User: A phenylalanine at the end of a strand marks a binding site on the human iron-sulfur cluster assembly enzyme ISCU. What does a nanobody need in order to fit there?

The target sequence is: YHKKVVDHYENPRNVGSLDKTSKNVGTGLVGAPACGDVMKLQIQVDEKGKIVDARFKTFGCGSAIASSSLATEWVKGKTVEEALTIKNTDIAKELCLPPVKLHCSMLAEDAIKAALADYKLKQEPKKGEAEKK

The starting nanobody is: EVQLVESGGGLVQPGGSLTLSCAASGSISSFEVMAWYRQAPGKKRELVAGILRAGYTIYMDSVKGRFTISRDNAKNSVYLQMNSLRAEDTAVYYCAADPEGAIPLLGEFAYWGQGTLVTVSS

Predicted structure:
């Protein structure tokens, strides 16, 4: 592994869980069947739409852990809209991922998107009620 | 309380095989993640293999193709089939389990077994 991957693997940032039942918490759970990696990434968003906390638990290789760890660092302090702009290519470049490990950065981007989508669904239950016809 | 009990360790010749078993007892009805670790004398405990309830597996490179992890969710048990054993596989093997999920490469598990010794000697 590249030195940056080893750093995130040995000193992972934001390991843990948030209360998935909280209205302010979005949970993304994504997997890659071909490689067996599974990522859970959670965000906590304040009333201004700013991500104030992010946590992850990843079942997978060191590159998957490093991608999740980095993703939680990068989303903290961003708005929901800003976090949607994070790309797998930026994660892969920062960690210097080899070609065979690029799917780990793709999973991390997908986990961010899933967490944000879950959060957004929790914010507008009355709107969804009107559209359920 | 949850207890994990390993069995199946022993002395075996190089190239031989062993099957380790770990049975969980107590009030926990299921575990999201189960894993096997090992620790050789004077070494850090290291992951060998991990398995999710859904059947996804991870193996360390040193054991890929030789070891197979499996689980029986109805029995709350995890198994490690060890084939083509080598002297460097000599270690105490530990079972680990977590009801909500864990990161196997980080050793982050709620419950650990007492260990079972595997000795591979020529």
């Amino acid at each position: 592994y590249h030195k940056k991957v080893v750093d995130h693997y040995e000193n992972p940032r934001n390991v843990g869980s948030l209360d998935k039942t909280s209205k302010n918490v979005g949970t993304g759970l994504v997997g890659a069947p071909a490689c067996g990696d599974v990522m859970k990434l959670q965000i906590q968003v304040d009333e201004k739409g700013k991500i104030v906390d992010a946590r992850f638990k990843t079942f997978g290789c060191g590159s998957a852990i490093a991608s999740s760890s980095l993703a939680t660092e990068w989303v903290k302090g961003k708005t929901v809209e800003e976090a949607l702009t994070i790309k797998n290519t930026d994660i892969a470049k920062e960690l210097c991922l080899p070609p065979v490990k690029l799917h780990c950065s793709m999973l991390a981007e997908d986990a961010i998107k899933a967490a944000l989508a879950d959060y957004k669904l929790k914010q507008e239950p009355k709107k969804g009620e009107a559209e359920k016809k | 309380e949850v207890q994990l009990v390993e069995s199946g360790g022993g002395l075996v010749q190089p190239g031989g095989s062993l099957t380790l078993s770990c049975a969980a007892s107590g009030s926990i009805s299921s575990f999201e993640v189960m894993a096997w670790y090992r620790q050789a004398p004077g070494k850090k405990r290291e992951l060998v293999a991990g398995i999710l309830r859904a059947g996804y597996t991870i193996y360390m490179d040193s054991v890929k193709g030789r070891f197979t992890i499996s689980r029986d969710n109805a029995k709350n048990s995890v198994y490690l089939q060890m084939n083509s054993l080598r002297a460097e596989d000599t270690a105490v093997y530990y079972c680990a389990a977590d009801p909500e999920g864990a990161i196997p490469l980080l050793g982050e598990f709620a419950y650990w077994g007492q260990g079972t010794l595997v000795t591979v000697s020529s």

Advisor: Comparing each mutant with the best design so far lets us work that out. All structures and binding outcomes here come from computation, not measurement. Residues are numbered sequentially along each chain, without an antibody numbering scheme. The starting nanobody has no reliably predicted position on ISCU.

User: What does L to F at position 105, in CDR3, do?

Advisor: The mutant is an equally poor predicted binder. Neither leucine nor the larger aromatic ring gives a dependable model of the complex, so there are no contacts to compare.

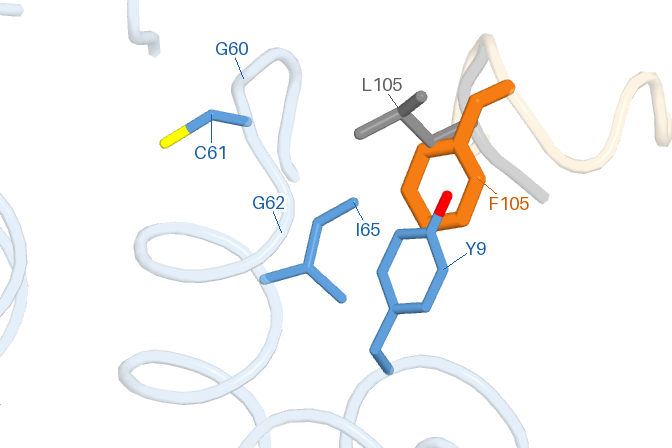
L to F at position 105, with the old side chain gray, the new one orange, and target residues Y9, G60, C61, G62 and I65 blue. Here and below, any dashes link polar atoms that lie close in one sampled model; the description keeps to bonds found in a majority of the models.

User: And L to R at position 105?

Advisor: Computed binding stays just as low. A long, positively charged side chain leaves the nanobody's placement as uncertain as before, and leucine remains.

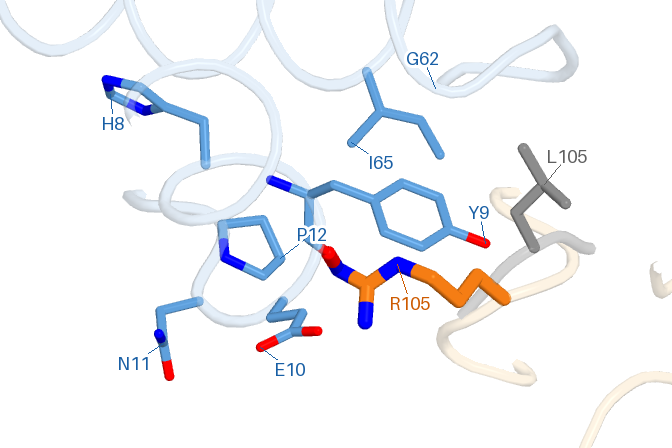
L to R at position 105, with target residues including Y9, P12 and I65.

User: What about L to G at position 106?

Advisor: This mutant is predicted to bind as poorly as the start. Removing the CDR3 side chain leaves the complex unresolved, which says little about what leucine might contribute to a formed interface. The starting sequence stands.

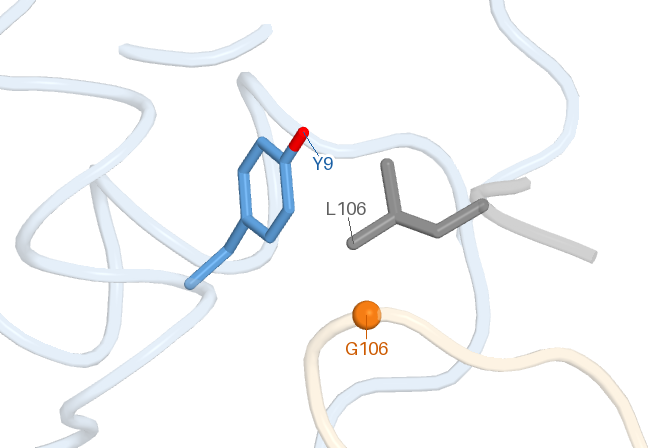
L to G at position 106, with target Y9 and the old binder laid onto the new pose.

User: How does I to L at position 58, in CDR2, fare?

Advisor: Computed binding goes up, making this the best design so far. The nanobody now takes a defined position, with its L58 against target F59, that strand-end phenylalanine, and G60 in the following loop. Isoleucine and leucine are hydrophobic and equal in size, so shape is the likely difference: branching farther from the backbone may fit this surface better. L58 is carried forward.

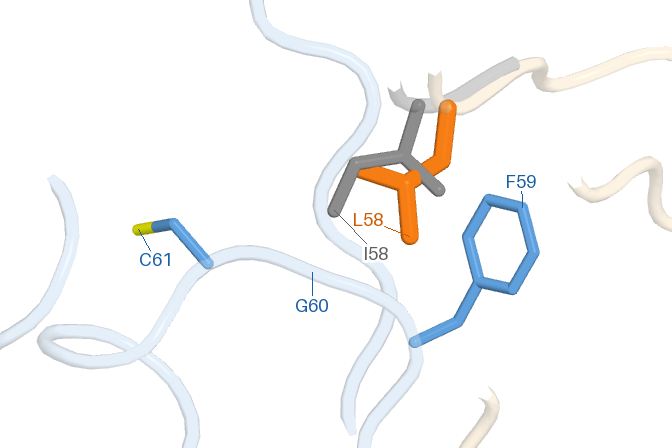
I to L at position 58, with target F59, G60 and C61.

User: What happens with I to W at position 103?

Advisor: The mutant is predicted to bind far more weakly. In CDR3, I103 nestles among target V15, F56, K57, T58 and I65, where a loop, a strand and a helix meet. With tryptophan, the nanobody loses its reliable placement. The double ring is probably too bulky for a space that isoleucine already fills.

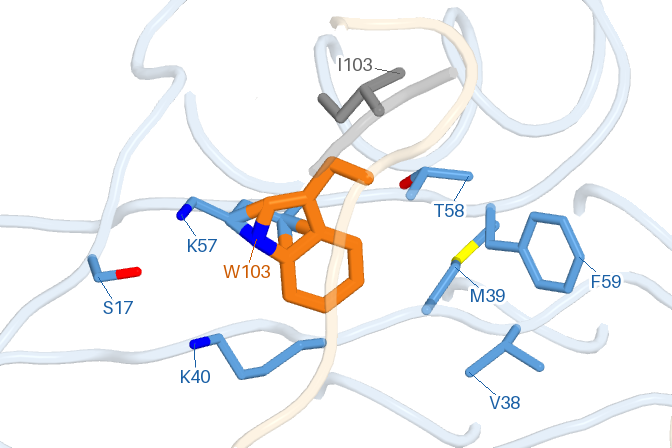
I to W at position 103, with target residues including K40, K57, T58 and F59.

User: And L to P at position 105?

Advisor: Computed binding goes down sharply. In the best design so far, binder L105 lies against target Y9, C61 and I65, a largely nonpolar patch, whereas proline yields no trustworthy complex. Proline has less reach and restricts the backbone, and either could disturb the fit of CDR3.

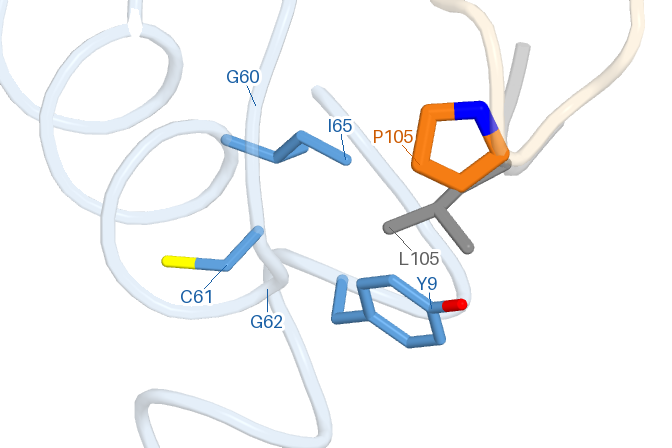
L to P at position 105, with target residues including Y9, C61 and I65.

User: What does I to N at position 51 do?

Advisor: Predicted binding is essentially unchanged. This CDR2 residue only grazes target F59, whether it is isoleucine or polar asparagine, so there seems to be little hydrophobic contact to lose. The binder keeps I51.

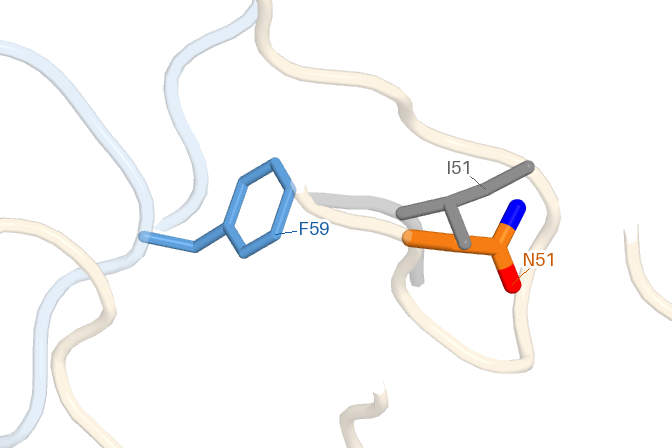
I to N at position 51, with target F59.

User: How about A to Q at position 102?

Advisor: That substitution is computed to be unfavorable. A102 in CDR3 just brushes target K57, and with glutamine the binding arrangement becomes uncertain. A longer polar side chain may be hard to accommodate beside binder I103, though so slight a contact does not establish the cause.

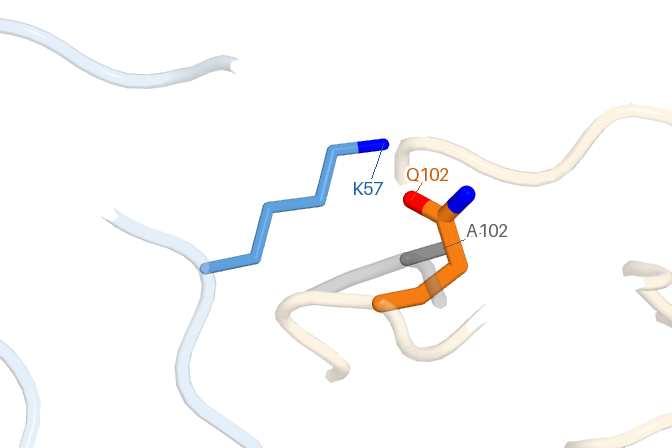
A to Q at position 102, with target K57.

User: What comes of L to S at position 58?

Advisor: The mutant is a much poorer predicted binder. Leucine covers target F59 and G60, while small, polar serine leaves no well-defined complex. Together with the isoleucine result, this suggests that the position needs both nonpolar bulk and a suitable shape.

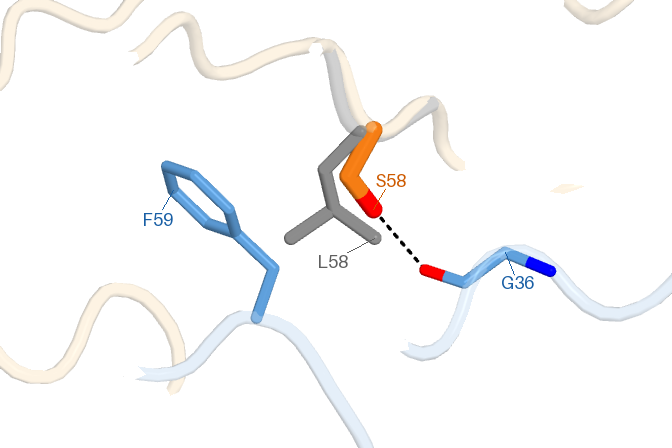
L to S at position 58, with target G36 and F59 and the old binder laid onto the new pose.

User: And L to Y at position 105?

Advisor: Computed binding goes down. Leucine's fit against target Y9, C61 and I65 gives way to an unreliable placement. An aromatic ring could in principle pair with target Y9, but tyrosine's rigid shape and hydroxyl apparently suit this patch less well.

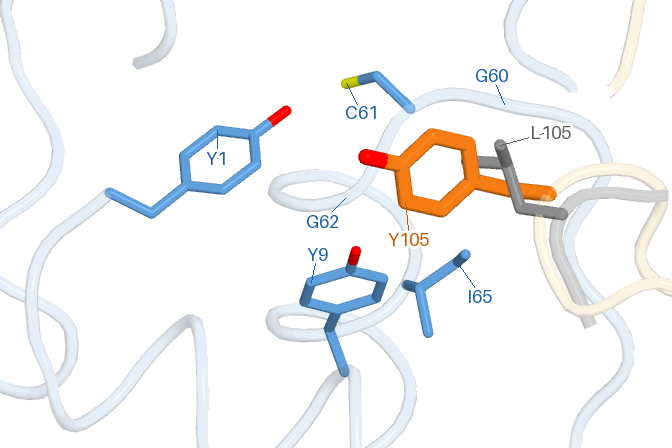
L to Y at position 105, with target residues including Y1, Y9, C61 and I65.

User: What about L to K at position 105?

Advisor: This is computed to be strongly unfavorable, and the nanobody no longer settles convincingly on ISCU. Lysine would bring a charge to the patch formed by target Y9, C61 and I65, none of which is acidic enough to be an obvious partner. The cost of taking that charge out of water is a plausible explanation.

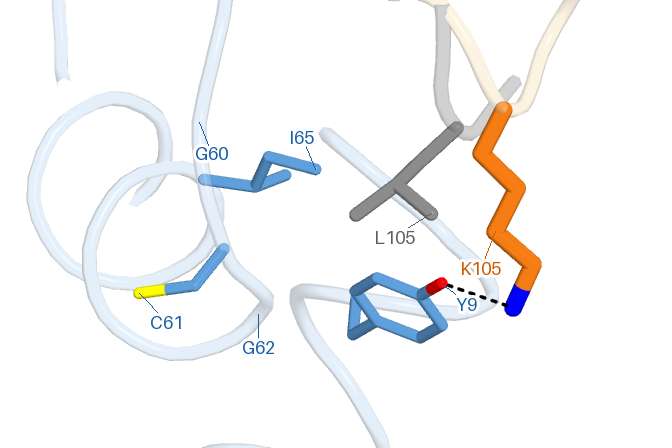
L to K at position 105, with target residues including Y9, C61 and I65.

User: How does A to G at position 54 turn out?

Advisor: The mutant is predicted to bind more weakly. Neither residue at this CDR2 position touches the target consistently, so contacts do not explain the result. Glycine might make the loop too flexible, but that is conjecture.

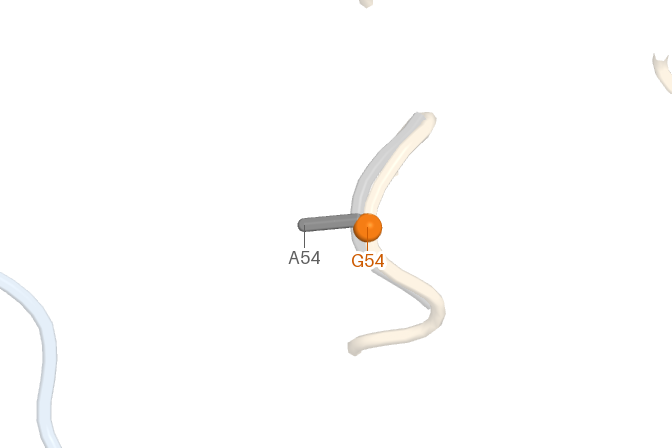
A to G at position 54, with no target residue close enough to be drawn.

User: What does I to D at position 51 do?

Advisor: Computed binding goes down a long way. Isoleucine makes only glancing contact with target F59, yet aspartate leaves the whole complex in doubt. Since similarly sized asparagine is tolerated, the negative charge is the likely problem, perhaps because it unsettles the nanobody around CDR2.

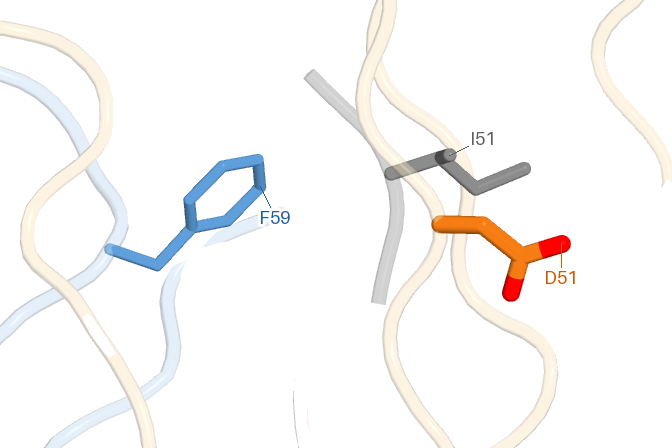
I to D at position 51, with target F59.

User: And I to W at position 51?

Advisor: Computed binding holds about level. Tryptophan skims target F59 much as isoleucine does, but contacts shift elsewhere. Binder E108 comes to rest against target K57 and forms a salt bridge with it, while binder L105 loses touch with target Y9 and C61. The gains and losses may cancel, and I51 stays.

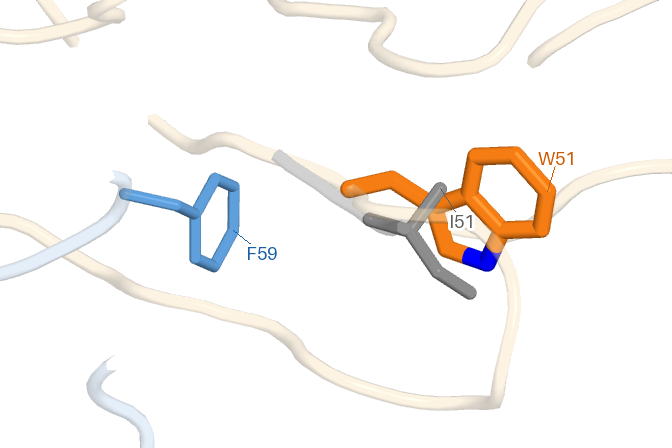
I to W at position 51, with target F59.

User: What happens with L to F at position 52?

Advisor: The result is a far poorer predicted binder. L52 in CDR2 sits against the target strand residues V38 and F59, and phenylalanine gives no dependable arrangement. Both side chains are hydrophobic, so the wider, stiffer ring probably crowds this spot.

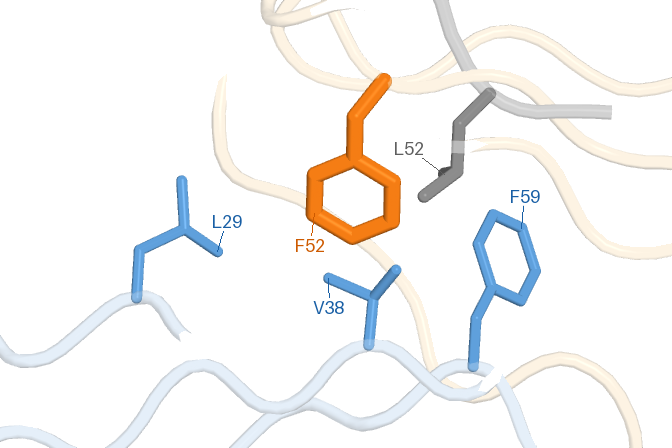
L to F at position 52, with target L29, V38 and F59.

User: How about Y to N at position 56?

Advisor: The mutant is predicted to bind more tightly and becomes the best design so far. Tyrosine at this CDR2 position leans on target P33, G36 and V38, whereas asparagine makes a hydrogen bond to the backbone of target G36. Glycine leaves its backbone accessible, and a short polar side chain appears to use that better than a large ring does. N56 is carried forward with L58.

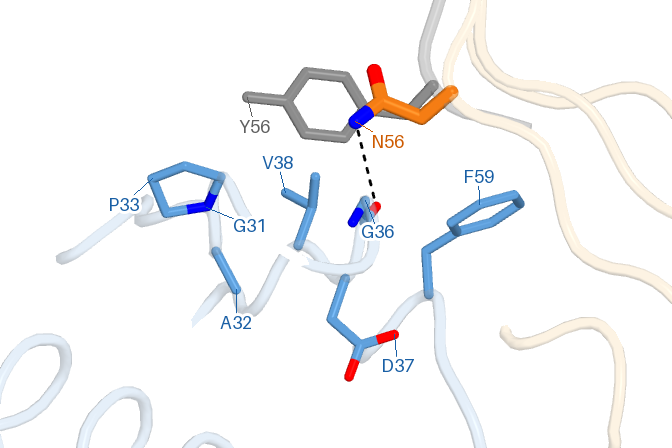
Y to N at position 56, with target residues including P33, G36 and V38.

User: What does G to L at position 101 do?

Advisor: Computed binding goes up greatly. Glycine in CDR3 hardly reaches target K57, but leucine lies against it, and binder E108 gains a salt bridge to the same lysine. Lysine has a hydrocarbon stem and a charged tip, so it can take a nonpolar partner and an acidic one together, which may explain the gain. L101 joins N56 and L58 in the best design so far.

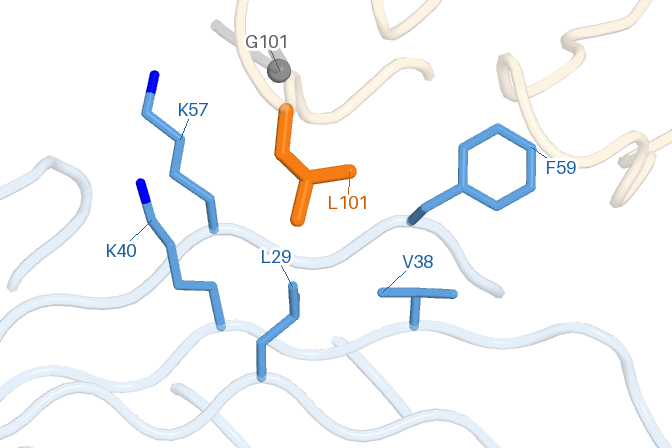
G to L at position 101, with target residues including K40, K57 and F59.

User: And L to G at position 105?

Advisor: This mutant is a poorer predicted binder, so leucine stays. Glycine makes a backbone hydrogen bond to target Y9, and binder L106 picks up contact with target I65. However, leucine's packing against target Y9, C61 and I65 is gone, as is the salt bridge from binder E108 to target K57. The new contacts seem insufficient to compensate.

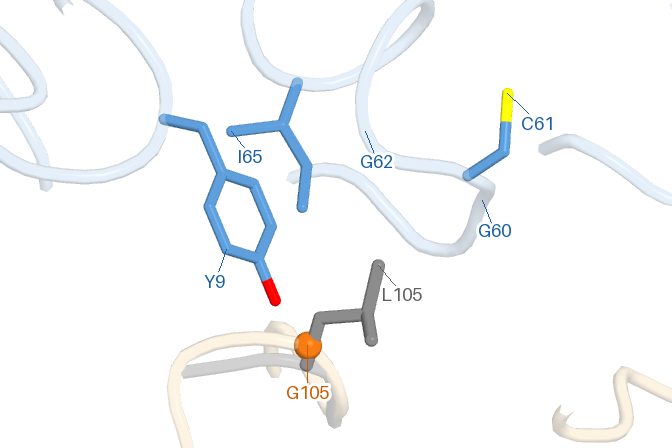
L to G at position 105, with target residues including Y9, C61 and I65.

User: Which design comes out best overall?

Advisor: It is the one combining Y to N at position 56, I to L at position 58 and G to L at position 101. It is a far better predicted binder than the start, although its modelled interface carries only moderate confidence.

Its sequence is: EVQLVESGGGLVQPGGSLTLSCAASGSISSFEVMAWYRQAPGKKRELVAGILRAGNTLYMDSVKGRFTISRDNAKNSVYLQMNSLRAEDTAVYYCAADPELAIPLLGEFAYWGQGTLVTVSS

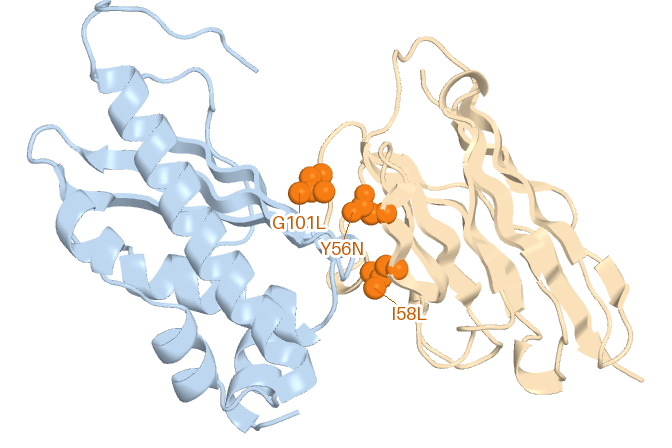
The whole final complex, with the target pale blue, the binder pale orange and the side chains that differ from the start as orange spheres.

User: So what does this target want from a binder?

Advisor: The predictions favor nonpolar side chains of moderate size around target F59, supplied by binder V33, L52, L58 and P104. In CDR3, they favor I103 between the target's V15, F56, K57, T58 and I65, and L105 against target Y9, C61 and I65. Binder L106 extends that cover over target Y9 and P12. The predictions also favor a short hydrogen-bonding residue at binder position 56 for the backbone of target G36, and leucine at 101 against target K57, with binder E108 supplying the opposite charge.

They disfavor large rings at binder positions 52 and 103, isoleucine or serine at 58, glutamine at 102, glycine at 54, and proline, lysine, tyrosine or glycine at 105. Position 51 accepts neutral residues of quite different sizes, but not aspartate. Across the nonpolar heart of the site, computed binding is best with leucine or isoleucine matched to the shape of each spot.